Nanobody substitutions against ferrous iron transport protein A

The target is bacterial ferrous iron transport protein A: MGDGLRSGDGLRSLAVGERASVIGFKEGTKHYRQKLLAMGLTPGAEITVVRVAPLGDPVEIKVRGFSLSLRKDEADALKIERLAP

The starting nanobody, numbered sequentially along its chain, is: QVQLQESGGGLVQPGGSLRLSCAASGSISSIDVVGWYRQAPGKQREPVAISQLGEKDSYAEPVKGRFTISRDNAQNKVYLQMNSLKPEDTAVYYCWLLGPGSTPVSWGQGTQVTVSS

This is the structural model for those sequences.
């Protein structure tokens, strides 16, 4: 099931330019959690979607002034909350 | 579990260059992510450079165009080439890596870089 929630859950549901805050990590993703935390994606971090690759898999985001590329599984491990424009 | 040892830090004048090395105790040829963080006195540890396997390298804005991360899989080393150094680059620099699968993140002990006249 790649689509669990309809209320803006999941980083990959965001459009380019949308902002969100990291609120945590989905269950069963602890090995992705270690990588995401090491890359600066900690609870409370604000992220902006910068680019979605032409094939839709890697997502480029900006966090803490740093541009990161996330694979589908990595992006899906994040719990996020959309921020108002 | 991979052990990491940084080296190459030191005292350098503004505009100078240093090359930091991070020696790994095991193979890094399949290491998913390697990176460098730095921590200046009284500041939070901040990312500097990240190399993800199969992806373009990423740099923090203050260092773009001046720093280059690289890997030497034959020697099991990760490097950070630092050019045009500025006093604000003064910090302890740490390397880290994440192996494939559920391998834990490994961190080094750090190497001091001081940029001063």

All structures here, and all judgments of whether binding improves, worsens or holds, are computed rather than measured.

What happens if the binder takes D32Q in CDR1 and Q52S in CDR2 together? The pair is predicted to be damaging. Neither the start nor this mutant can be placed reliably on the target, so contacts offer no explanation.

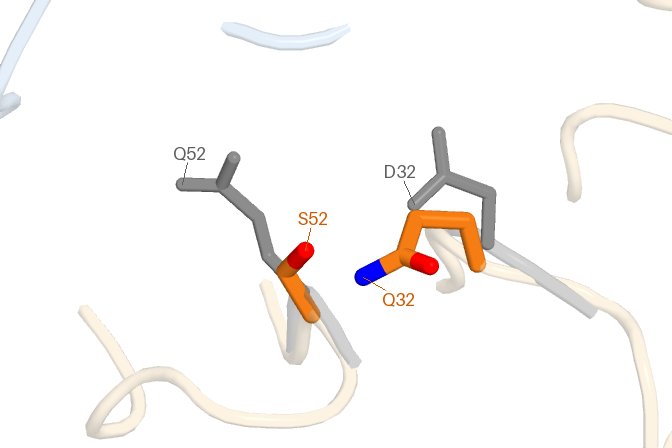
D32Q and Q52S, with the old binder laid onto the new pose, old side chains gray, new ones orange, and no target residue (blue elsewhere) near enough to draw. In every panel, a dashed line is a polar contact in that particular model; the text counts only contacts that most of the models share.

What about T103S, which removes a methyl group in CDR3? This substitution is predicted to be advantageous and gives a new running best. The binder now has a credible pose, with S103 brushing the target's helical Q34, though so light a contact hardly explains the gain.

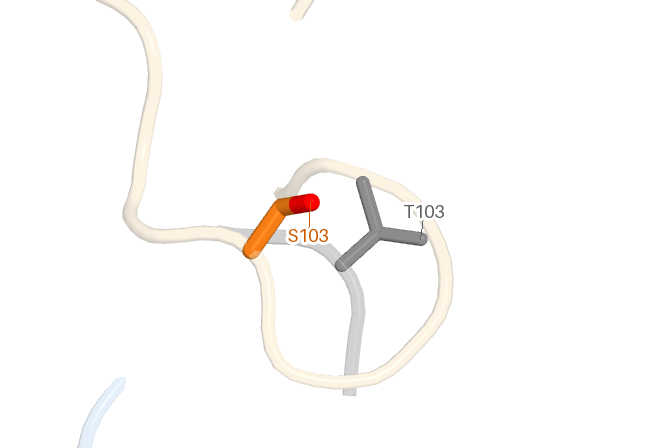
T103S, with no target residue close enough to show.

How does the running best respond to I50E in CDR2? The prediction is severe damage. Binder I50 rested against target M39 and F66, and with glutamate the pose becomes uncertain. Burying a charge against these nonpolar side chains is probably costly.

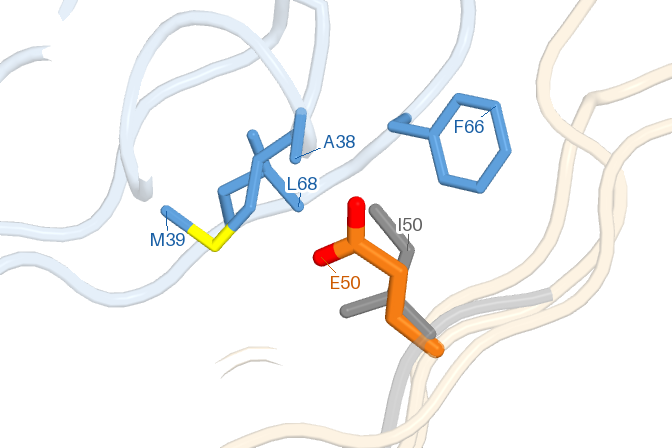
I50E laid onto the earlier pose, beside target A38, M39, F66 and L68.

Suppose we combine Y59F in CDR2 with V105Q in CDR3? This mutant is predicted to be damaging. Binder Y59 grazed target G65 and F66, while V105 leaned on Q34, and the mutant has no dependable pose. Either the lost hydroxyl or the longer, polar glutamine could be responsible.

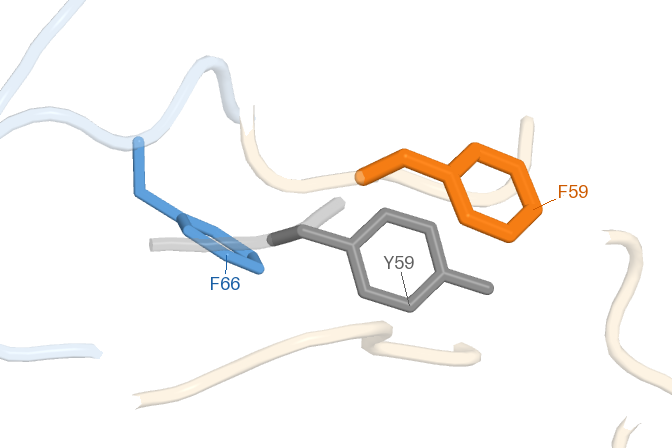
Y59F beside target F66.

What if position 50 stays hydrophobic, with I50V? Damage is predicted, though less than with glutamate, and the pose is again unresolved. Valine is a carbon shorter than isoleucine and may fill the space against target M39 and F66 less well.

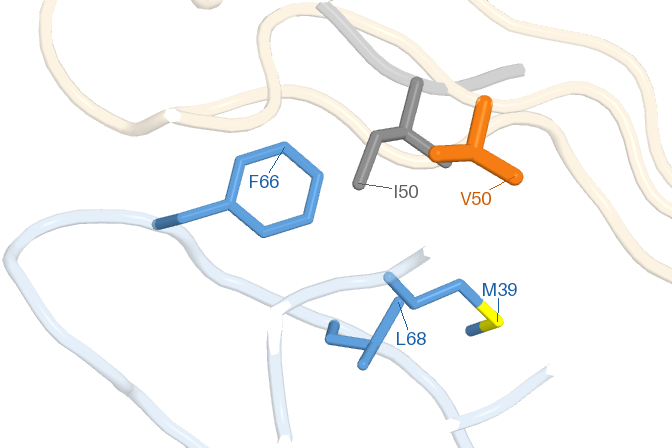
I50V with target M39, F66 and L68.

What does a positive charge do in CDR2, through Y59R? It is predicted to be tolerated, with no real change, so the running best stands. Arginine skims target G65 and F66 as tyrosine did, and binder E61 gains contact with G65. An aromatic ring seems dispensable at this edge.

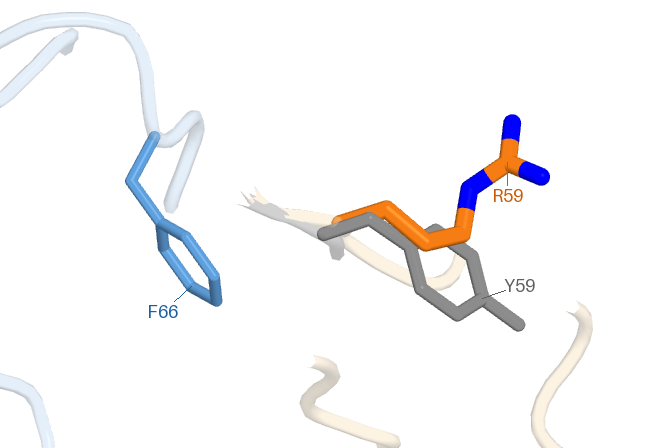
Y59R next to target F66.

How do E55F in CDR2 and G99L in CDR3 fare together? They are predicted to be strongly advantageous, and both enter the running best. Binder E55 touched and hydrogen-bonded to target S69. Phenylalanine gives up that bond but spreads across P58, S69 and R71, plausibly because a flat ring suits proline and the long arginine side chain. Position 99 has no lasting target contact before or after, but its contribution cannot be separated out.

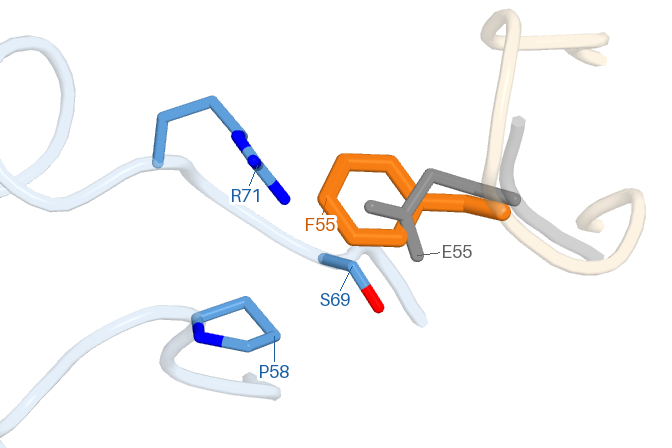
E55F among target P58, S69 and R71.

And a phenylalanine in CDR1, through D32F? Heavy damage is predicted. Binder D32 formed a salt bridge with target K35, despite lying near the like-charged E74. Phenylalanine cannot pair with lysine, and the pose is no longer secure, suggesting that the bridge outweighs the nearby repulsion.

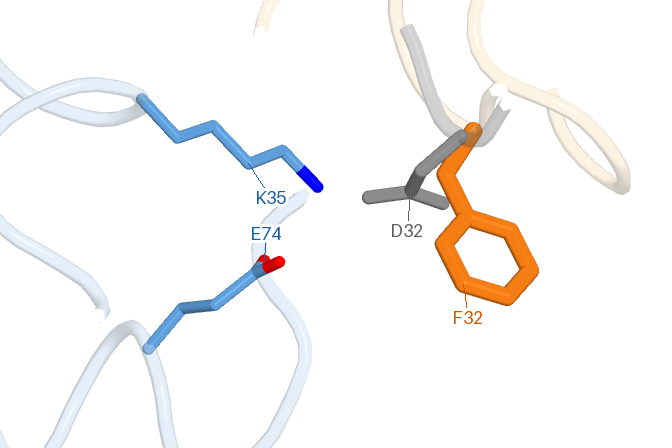
D32F laid onto the earlier pose, near target K35 and E74.

What follows from V33L in CDR1 with Y59E in CDR2? The combination is predicted to be very damaging. Binder L33 lies against target K35 and M39, as valine did, while E59 keeps only a faint touch on F66, losing G65 and S67. Binder Q52 also loses its hydrogen bond to K35 and its contact with M39. The larger leucine may displace Q52, but the new negative charge could also be responsible.

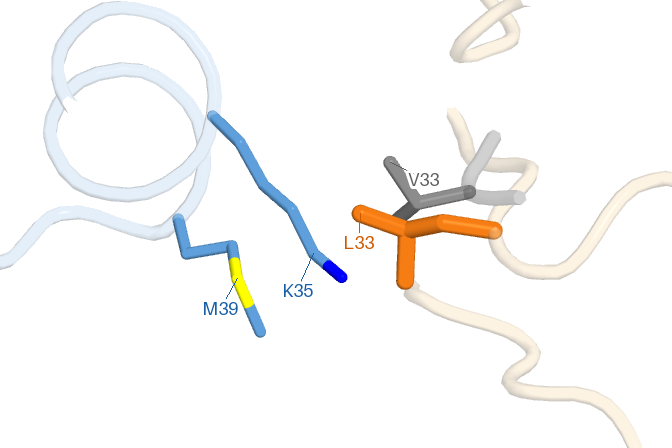
V33L against target K35 and M39.

Now take D32Q in CDR1 with K56Y in CDR2: what do you expect? This mutant is predicted to be highly damaging, and it cannot be positioned with confidence. Binder K56 had no persistent target contact, whereas D32 paired with target K35. Losing that charge would fit the other substitutions at 32, although K56Y may contribute.

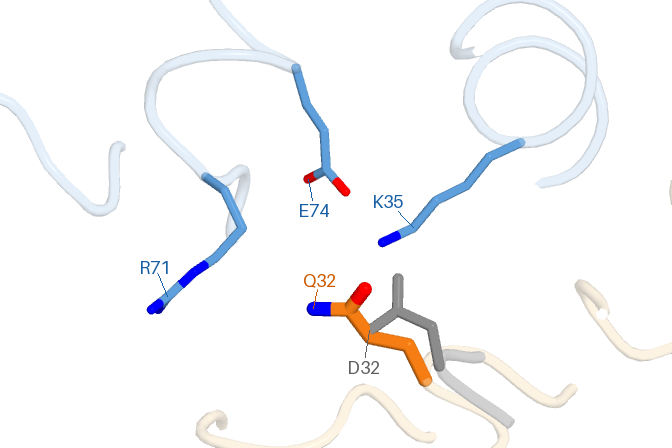
D32Q laid onto the earlier pose, with target K35, R71 and E74.

What does Y59F do on its own? Removing this CDR2 hydroxyl is predicted to be damaging. The ring still grazes target G65 and F66 but no longer reaches S67. Since arginine was tolerated, this position may prefer a long side chain with a hydrogen-bond donor at its tip, though no such bond to the target is seen.

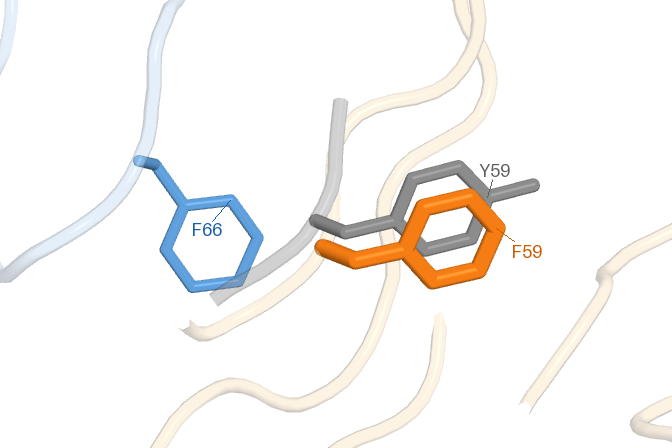
Y59F alongside target F66.

Next door in CDR2, what comes of S58Y? The predicted damage is large. Binder S58 sat against target F66 and hydrogen-bonded to the backbone of S67, in a strand. The mutant has no trustworthy pose, probably because tyrosine is too long to make that bond and too bulky for the space.

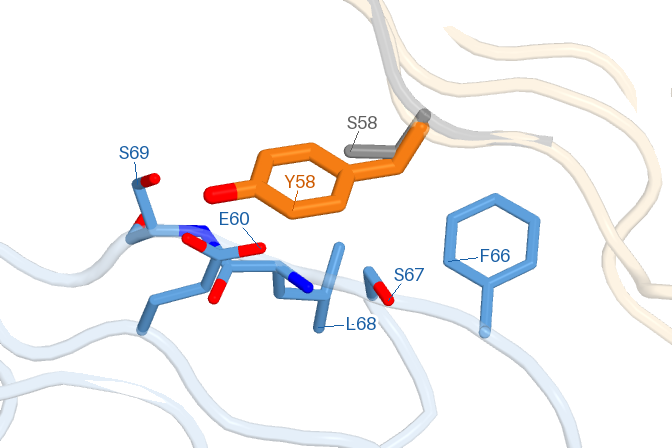
S58Y laid onto the earlier pose, by target E60, F66, S67, L68 and S69.

How about I50L, which changes shape but not size in CDR2? It is predicted to be severely damaging. The pose that held binder I50 against target M39 and F66 becomes doubtful. Taken with valine and glutamate, this suggests that the site needs isoleucine's length and branching as well as its hydrophobicity.

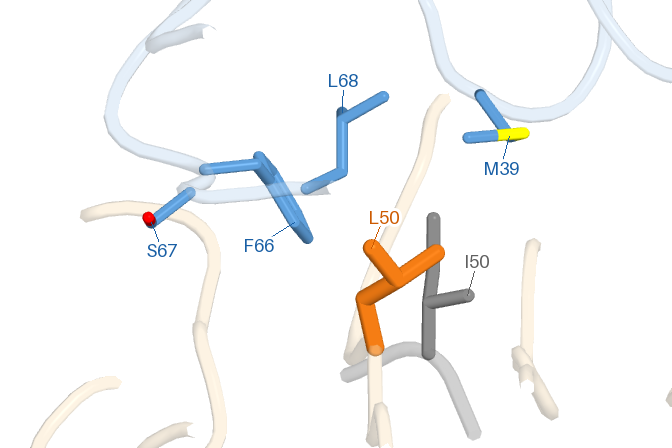
I50L with target M39, F66, S67 and L68.

What if G54R in CDR2 arrives with P100V in CDR3? The pair is predicted to be advantageous, and the running best takes both. Neither position holds a steady target contact before or after. Elsewhere, the backbone of binder V105 gains a hydrogen bond to target Q34, while binder Q52 loses its bond to K35 and E61 its backbone bond to G65. Replacing glycine and proline may reshape the loops, but neither substitution can claim the credit alone.

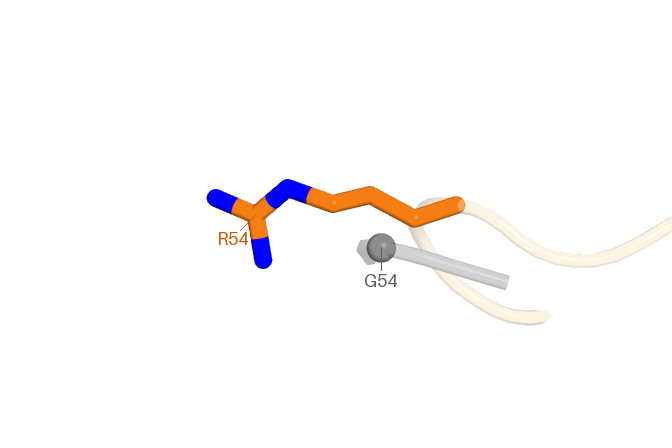
G54R, with no target residue within drawing range.

What would tryptophan do in CDR2, through S58W? Major damage is predicted. Binder S58 was tucked against target F66 and bonded to the S67 backbone, and the mutant has no convincing placement. As with tyrosine, there seems to be no room for a large ring.

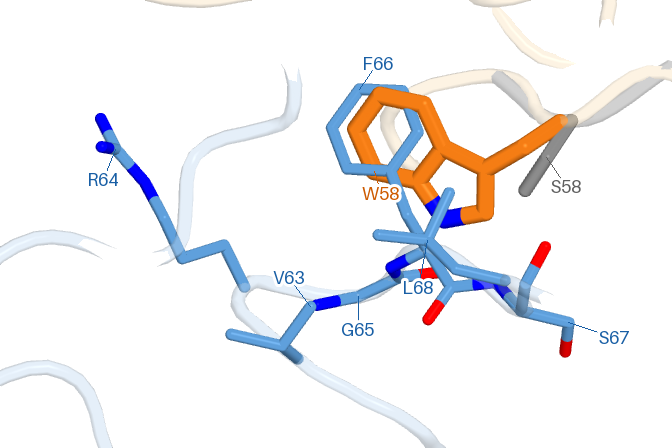
S58W laid onto the earlier pose, along target V63 through L68.

And how does P104T in CDR3 fare? It is predicted to be advantageous and becomes the running best. Threonine touches target Q34 as lightly as proline did, so the contacts leave the gain unexplained.

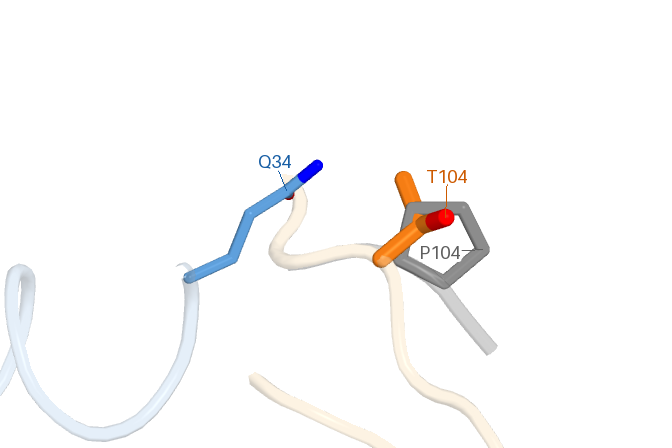
P104T near target Q34.

The overall best carries G54R, E55F, G99L, P100V, T103S and P104T. It has a confidently modelled interface and is predicted to bind far better than the start: QVQLQESGGGLVQPGGSLRLSCAASGSISSIDVVGWYRQAPGKQREPVAISQLRFKDSYAEPVKGRFTISRDNAQNKVYLQMNSLKPEDTAVYYCWLLLVGSSTVSWGQGTQVTVSS

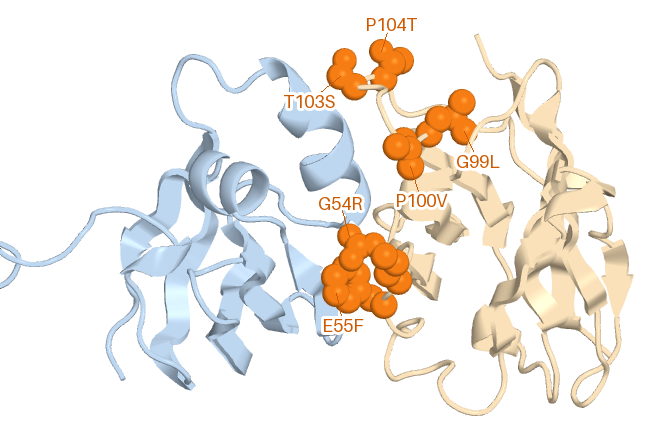
The final complex, with the target pale blue, the binder pale orange and the side chains that differ from the start as orange spheres.

So what does this target want from a binder? At its core, the predictions favor closely fitted hydrophobic side chains. Binder I50 meets target M39, F66 and L68, and no replacement tried matches it. Binder V33, Y37, W96, L98 and V105 cover the helical face formed by Q34, K35, A38 and M39, while P47 and A60 flank F66. These supporting positions were either untested or changed only in pairs.

Around that core, the predictions favor an acid at binder 32 for target K35 and a small hydrogen-bonding serine at 58 for the S67 backbone. In the final model, binder Q52 also bonds to the S69 backbone, and Y37 to the A38 backbone. An aromatic ring at binder 55, over target P58 and S69, belongs to the pair with the largest predicted gain. Tyrosine or arginine suits binder 59. The favored residues at 54, 99, 100, 103 and 104 have no clear explanation in their own contacts, and binder R54 even ends up near the like-charged target R71.

The predictions argue against adding charge or altering the shape at binder 50, removing the charge at 32, putting large rings at 58, and using phenylalanine at 59.